# Fitting a nanobody to ZapC

The site on cell division protein ZapC from *Aliivibrio salmonicida* posed a problem of mixed chemistry. Its strands and neighbouring helix placed nonpolar side chains among charges and exposed backbone groups. Burying such a surface frees the nonpolar parts from water, but it also costs the polar parts their hydrogen bonds unless the binder supplies new ones.

Target sequence: MLKPSDTWSWYYDNKAQSLMLDLGMDMVFCVNLSPKVLINSAFDDCKFSVDDASAYQMFVEHISYLPLSEPRKVELALNCVAARRFHKPMLPKSWFFETQGAGYYPEEGEIVSLKNDLGEGHFIIVENYECASMCMLVDMDAFALNPTKYMAFCEPIKVMNDRMAKMQVVNSSYYALVG

Starting nanobody: EVQLVESGGGVVQPGRSLRLSCAASGFFLGIFVMHWVRQAPGKGLEWIGYIDYGGNTKYNPSLKSLVTISRDDSTNTLYLQMNSLRAEDTAIYYCAKLVDPKAPFRLKKYRDYWGKGTLVTVSS

Folding the sequences together gives this model.
Amino acid sequence: MLKPSDTWSWYYDNKAQSLMLDLGMDMVFCVNLSPKVLINSAFDDCKFSVDDASAYQMFVEHISYLPLSEPRKVELALNCVAARRFHKPMLPKSWFFETQGAGYYPEEGEIVSLKNDLGEGHFIIVENYECASMCMLVDMDAFALNPTKYMAFCEPIKVMNDRMAKMQVVNSSYYALVG
Amino acid sequence: EVQLVESGGGVVQPGRSLRLSCAASGFFLGIFVMHWVRQAPGKGLEWIGYIDYGGNTKYNPSLKSLVTISRDDSTNTLYLQMNSLRAEDTAIYYCAKLVDPKAPFRLKKYRDYWGKGTLVTVSS
């Protein structure tokens, strides 16, 4: 798994109109966030901080069992770190999802299930705001919000916590991975 | 420095199989889409296929049953397996990392990278 180094730094690329992470050497990572959703500090050069590295490690640990290749896991974890640090405040879009019960408080890094009449999707919790959470699609297949609107892998959305279901864990089995 | 070096070419009899290698240096091959392309004598470039950073492959429909692309991330090496070789498979075979503006992982220099190629000659 790719490990952070002290040479990693965030910068905004005006030609690409994208937030980037310089991985050292000749490599860069392009963050999957529109510039319209970025806070002002995303447009200034800054270090990949100790806090960023801690968050990255936490996300990597939580997604290790997902049926994703190692590069896809790095992509997911880095987009989670970027969203956690640089995404503007979001409004919840909970109307796309069915309620799944009450009294659930998901933790950062947890994988939860969201569903509607078109199907079920799996999401990682990027940040919890008490009653709602920012989460990110971890499925490689597109998730239908409605018949004409879809989410792609690594796309963020904010949803009320009462739409989320805890994944059933049986001896760290792969039952959720087959879905 | 980014480099791609193909190997495994040579003279081979018709009907035999051959595996070509492409050693990558200066970047992690497994986070990019990698291509195989060939050029037969007197002809243009023919795309063989790719392997993406998720491990999914796609092939030229005319070659699909004859070739397999794989990689070994631990050795940073791309492979092309070719079966049932015929004289028409005689060509210079290249591995390439092509520019993809939608890829999440990129190289800093915005250009295609090609190896020098390895010659495969299918003859008795």
């Amino acid at each position: 798994m790719l490990k952070p180094s002290d040479t990693w730094s965030w910068y905004y690329d005006n030609k690409a109109q994208s937030l980037m992470l310089d991985l050292g050497m000749d490599m860069v990572f392009c963050v999957n966030l529109s510039p319209k959703v970025l806070i002002n500090s995303a447009f200034d050069d800054c270090k990949f901080s100790v806090d960023d590295a801690s968050a990255y490690q936490m996300f990597v640990e939580h997604i290790s069992y997902l049926p994703l290749s190692e590069p896809r896991k790095v992509e997911l974890a880095l987009n989670c770190v970027a969203a956690r640090r640089f995404h503007k405040p979001m409004l919840p879009k909970s109307w796309f999802f069915e309620t799944q019960g009450a009294g659930y408080y998901p933790e950062e890094g947890e994988i939860v299930s969201l569903k509607n009449d078109l199907g079920e999707g799996h999401f990682i919790i990027v940040e919890n705001y008490e009653c709602a959470s920012m989460c990110m699609l971890v499925d490689m297949d597109a998730f239908a919000l409605n018949p004409t609107k879809y989410m792609a892998f690594c796309e963020p959305i904010k949803v009320m916590n009462d739409r989320m279901a805890k994944m059933q864990v049986v001896n760290s089995s792969y039952y959720a991975l087959v879905g | 420095e980014v480099q791609l070096v193909e190997s495994g070419g040579g003279v081979v009899q018709p009907g035999r199989s051959l595996r070509l290698s492409c050693a990558a240096s200066g970047f992690f091959l497994g986070i990019f889409v990698m291509h195989w392309v060939r050029q037969a004598p007197g002809k243009g470039l023919e795309w063989i296929g790719y392997i993406d950073y998720g491990g999914n492959t796609k092939y030229n429909p005319s070659l699909k049953s004859l070739v397999t692309i794989s990689r070994d991330d631990s050795t940073n090496t791309l492979y092309l397996q070719m079966n049932s070789l015929r004289a028409e498979d005689t060509a210079i075979y290249y591995c390439a990392k092509l520019v993809d503006p939608k890829a999440p992982f990129r190289l800093k220099k915005y250009r295609d990278y090609w190896g020098k190629g390895t010659l495969v000659t299918v003859s008795s």

All structures and binding effects here were computed rather than measured, and may be mistaken. Residues are numbered sequentially along each chain, without an antibody numbering scheme. Each step was made on the running best and compared with it.

## 1. Y53K and P104W

In CDR2, Y53 lay against ZapC P71 and R72, hydrogen bonding to R72 and, through its backbone, to ZapC S69. In CDR3, P104 touched ZapC F29 and E75 and shared a backbone hydrogen bond with C30. With lysine at 53 and tryptophan at 104, the design ranked far lower and was dropped. No reliable binding geometry emerged, and neither replacement could be blamed alone.

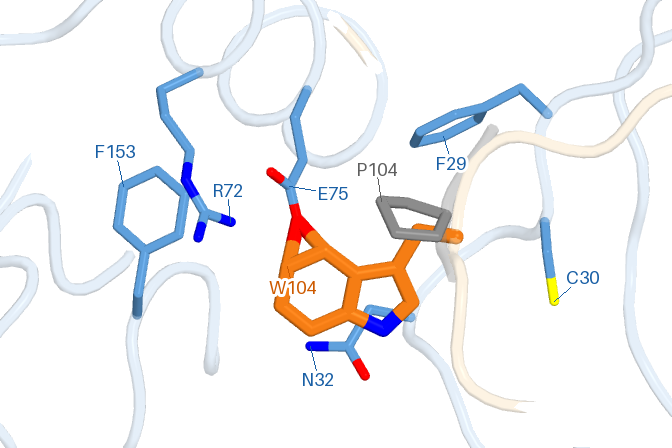
P104W is shown near ZapC F29, C30 and E75, with the old side chain gray, the new one orange and target residues blue. Only one of the repeated predictions is pictured each time, with dashes for its possible hydrogen bonds; the description keeps to bonds found in a majority of the models.

## 2. G54D and P104F

Aspartate replaced CDR2 residue G54, which only grazed ZapC S69 and R72, while phenylalanine replaced P104 beside ZapC F29 and E75. The predicted effect was neutral, so the start remained the running best.

D54 formed a hydrogen bond to ZapC S69 and a salt bridge with R72. F104 kept the proline's contacts and also reached that arginine, which lost its hydrogen bond to nanobody Y53. Gains and losses may have cancelled.

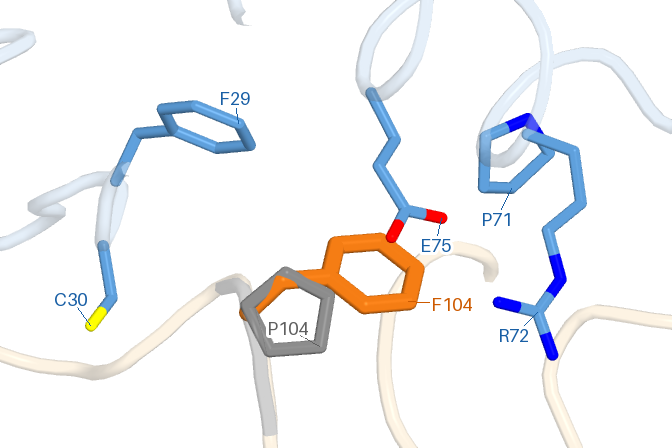
P104F is shown with ZapC F29, C30, P71, R72 and E75.

## 3. P104F

The proline next to ZapC F29, C30 and E75 was now replaced by phenylalanine alone. This variant underperformed in silico and was set aside. F104 retained those contacts and added ZapC N32, so lost contacts did not explain the result. Proline restricts backbone rotation and may have held CDR3 in a useful shape. By comparison, G54D appeared to have offset this cost in step 2.

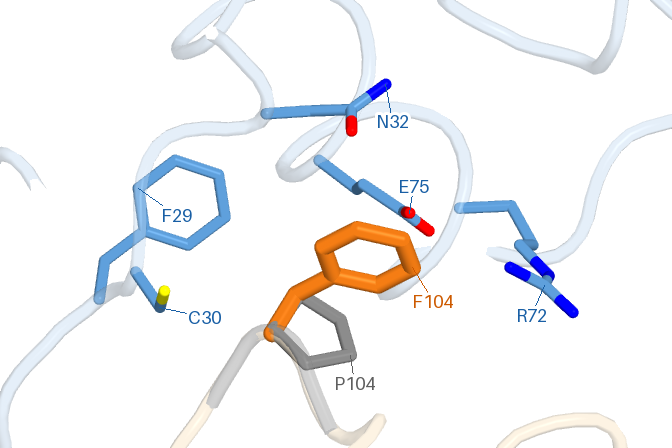
P104F is shown with ZapC F29, C30, N32 and E75.

## 4. K108R

CDR3 residue K108 formed a salt bridge with ZapC D22, hydrogen bonded to the target backbone at M25 and D26, and lay along D26 and V28. Arginine in its place ranked about the same and was not adopted. R108 lost the bond to ZapC M25 but kept the rest, suggesting that either long, positive side chain could serve.

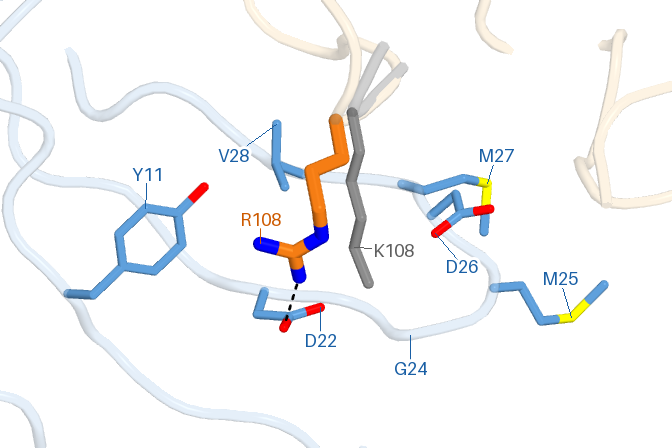
K108R is shown with ZapC D22, M25, D26 and V28.

## 5. G30E and Y53I

Glutamate replaced CDR1 residue G30, which had marginal contact with ZapC P71, and isoleucine replaced Y53 beside ZapC S69, P71 and R72. The pair was predicted to improve binding and became the running best.

E30 now rested against ZapC P71. I53 preserved the tyrosine's packing and backbone hydrogen bond, although the hydrogen bond to ZapC R72 disappeared. Fuller coverage of the target's proline ring may have helped, but the two contributions were not separated.

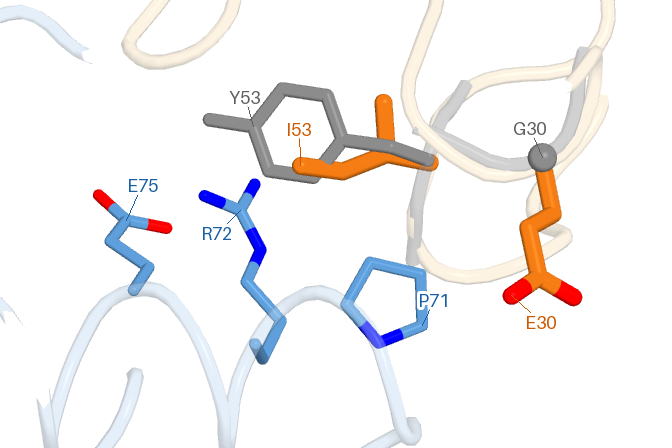
G30E and Y53I are shown with ZapC P71, R72 and E75.

## 6. L107N

L107 in CDR3, which only brushed ZapC D26 and M27 in the running best, became asparagine. The ranking hardly moved, and leucine stayed. N107 made similarly faint contact with ZapC D26 and V28. A side chain so little engaged could probably be either polar or nonpolar.

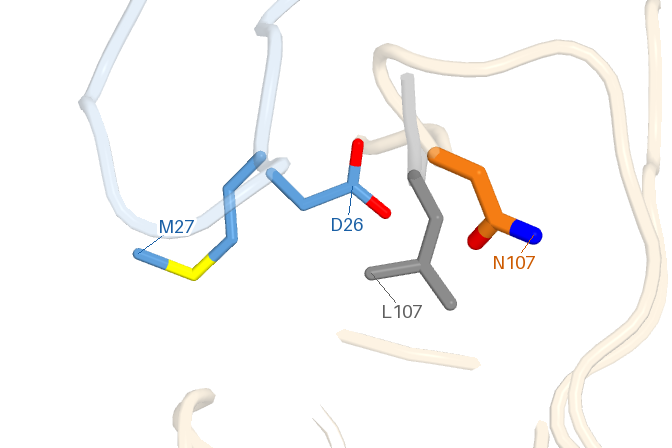
L107N is shown with ZapC D26 and M27.

## 7. K108M

Methionine replaced K108, the salt-bridge partner of ZapC D22. The predicted effect was slightly negative, so lysine was retained. M108 kept the backbone bond to ZapC D26 and the packing against D26 and V28, but could not form the salt bridge. The charge therefore seemed to make a modest contribution.

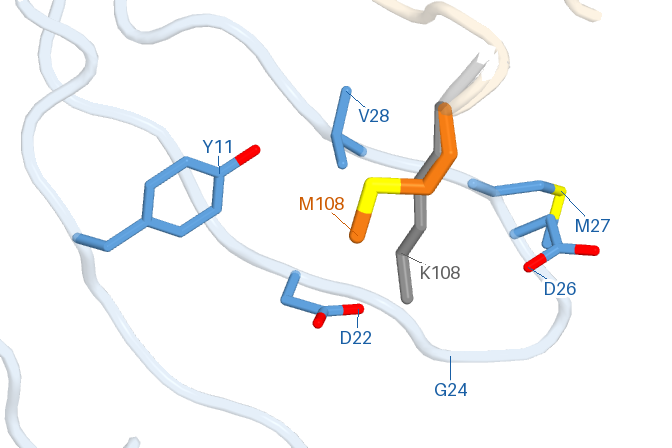
K108M is shown with ZapC D22, D26 and V28.

## 8. F105N

CDR3 residue F105 sat between the target's strands and helix, touching ZapC L23, F29, V74 and E75. With asparagine there, the design was much less likely to bind, by the model, and was rejected. Its placement was too uncertain for new contacts to be read. A small, polar amide was presumably a poor substitute for a ring in these largely nonpolar surroundings.

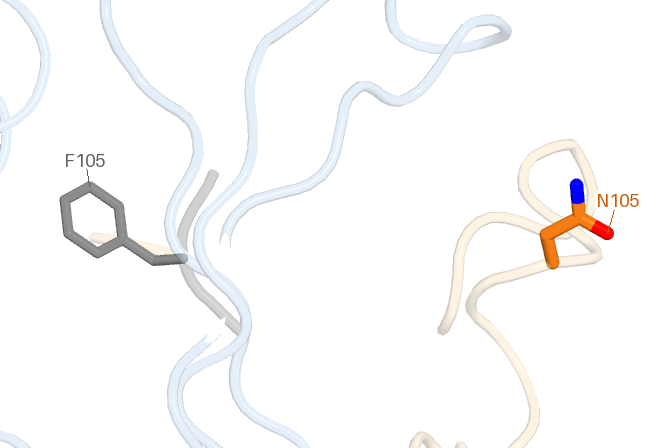
F105N is shown with the old binder laid onto the new pose and no target residue close enough to be drawn.

## 9. F105L

Leucine next replaced the same ring among ZapC L23, F29, V74 and E75. The variant ranked far lower, again without a dependable pose, and F105 stayed. Since leucine is also nonpolar, hydrophobicity alone appeared insufficient. The size or flat aromatic shape of phenylalanine probably mattered.

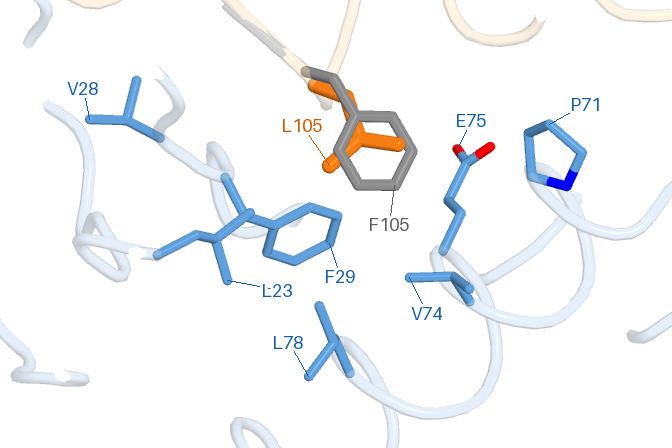
F105L is shown with ZapC L23, F29, V74, E75 and L78.

## 10. P104F and K108R

Phenylalanine replaced P104 beside ZapC F29 and E75, and arginine replaced K108 opposite ZapC D22. The combination underperformed severely in silico and was discarded. No trustworthy complex was available to explain why. Separately, on the starting design, these replacements had been unfavourable and neutral, respectively. Changing both may have disturbed CDR3 further, although the background now also included E30 and I53.

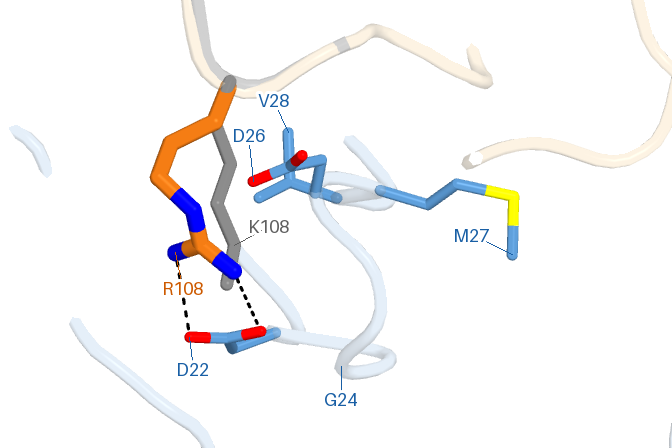
K108R is shown with ZapC D22, D26, M27 and V28.

## 11. G54D

G54, now just within reach of ZapC S69, was replaced by aspartate alone. The design ranked higher and became the running best. D54 hydrogen bonded to ZapC S69 and lay against R72, forming a salt bridge with it. Its short carboxylate side chain seemed well matched to a hydroxyl and a positive charge, consistent with the compensation inferred from steps 2 and 3.

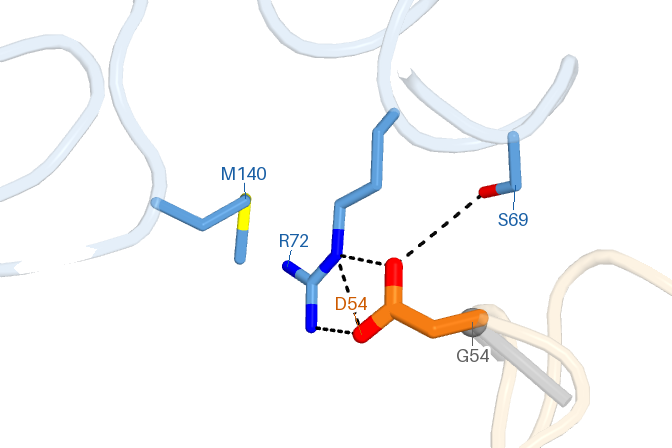
G54D is shown with ZapC S69, R72 and M140.

## 12. P104Y

Tyrosine replaced P104, which still contacted ZapC F29, C30 and E75. This was predicted to impair binding and was not carried forward. Y104 kept those contacts and added a hydrogen bond to ZapC N32, but neighbouring nanobody F105 lost touch with ZapC L23. The extra bond apparently did not repay the loss of proline.

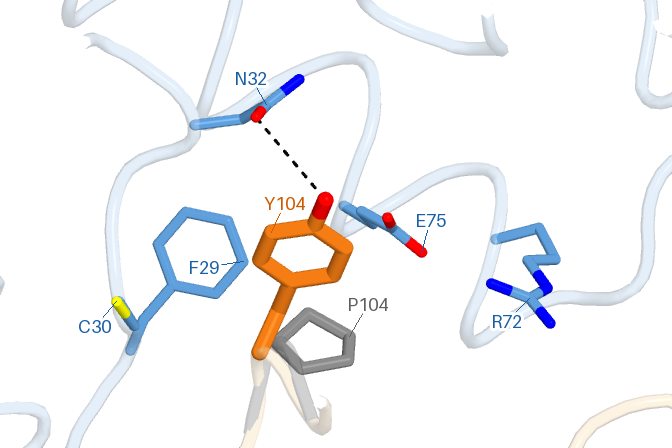
P104Y is shown with ZapC F29, C30, N32 and E75.

## 13. P104I

Isoleucine was then tried in place of P104, against ZapC F29 and E75. It ranked lower, and proline remained. I104 reproduced both contacts and the backbone bond to ZapC C30. Aromatic and aliphatic replacements had now fallen short while keeping the same partners, which pointed to proline's backbone constraint as the likely advantage.

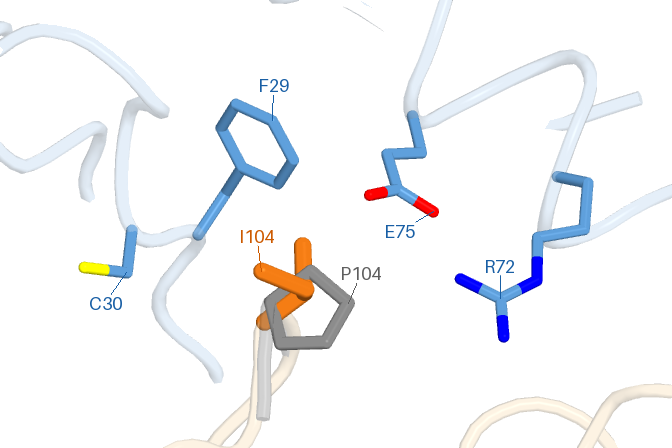
P104I is shown with ZapC F29, C30, R72 and E75.

## 14. R106A

CDR3 residue R106 paired its backbone with that of ZapC V28 and leaned on ZapC C30. Shortening it to alanine had a negative predicted effect, so arginine was kept. A106 preserved the backbone bond but no longer reached the cysteine, and nanobody I53 lost its contacts with ZapC S69 and P71. The long side chain may have helped seat the whole binder.

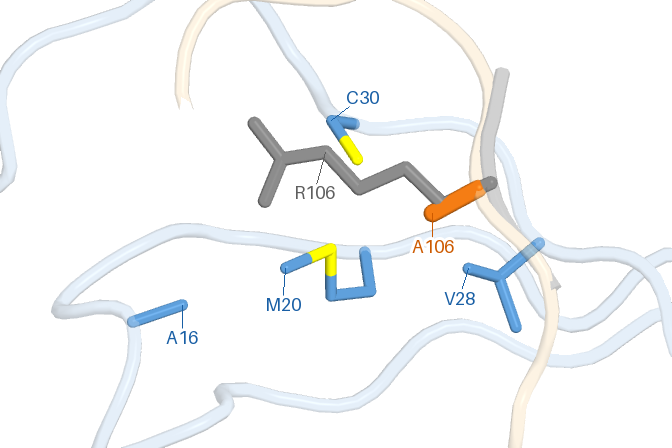
R106A is shown with ZapC A16, M20, V28 and C30.

## 15. I31F

Phenylalanine replaced CDR1 residue I31, which touched ZapC P71. The variant outperformed the running best in silico and took its place. F31 kept that contact and extended to ZapC L2, M27 and V74. The larger ring probably covered this nonpolar patch more fully, outweighing the loss of the hydrogen bond between nanobody D54 and ZapC S69.

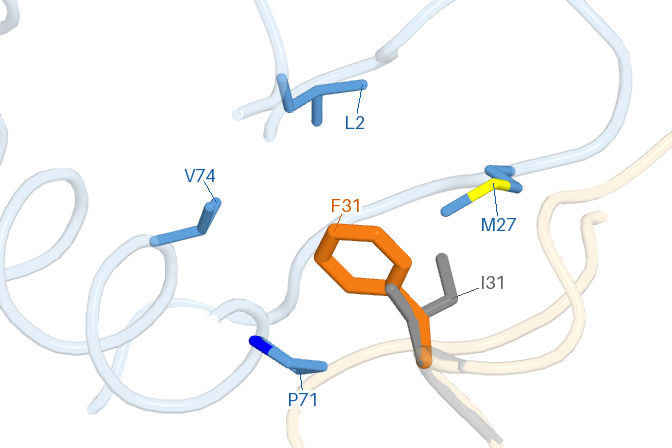
I31F is shown with ZapC L2, M27, P71 and V74.

## What the predictions favoured

The best design overall carried G30E, I31F, Y53I and G54D, and ranked far higher than the start, with a confidently predicted interface.

Final nanobody: EVQLVESGGGVVQPGRSLRLSCAASGFFLEFFVMHWVRQAPGKGLEWIGYIDIDGNTKYNPSLKSLVTISRDDSTNTLYLQMNSLRAEDTAIYYCAKLVDPKAPFRLKKYRDYWGKGTLVTVSS

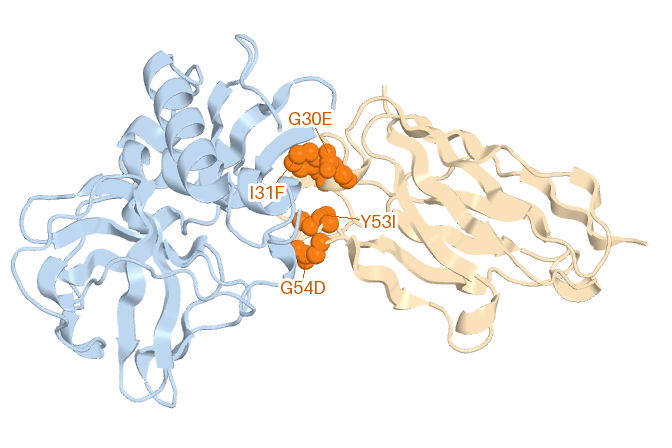
The final complex is shown with ZapC pale blue, the nanobody pale orange and the side chains that differ from the start as orange spheres.

In CDR3, the predictions favoured backbone hydrogen bonds to ZapC D26, V28 and C30, supported by proline at 104, phenylalanine at 105 and arginine rather than alanine at 106. A positive residue at 108, facing ZapC D22, was mildly preferred, while position 107 accepted leucine or asparagine.

In the other loops, they favoured an aromatic ring at 31 across the target's nonpolar patch and aspartate at 54 opposite ZapC R72. Nanobody E30 and I53 were supported only as a pair. The changes to avoid, by the model, were shrinking F105 and exchanging P104 for a bulkier residue, even one that added contacts.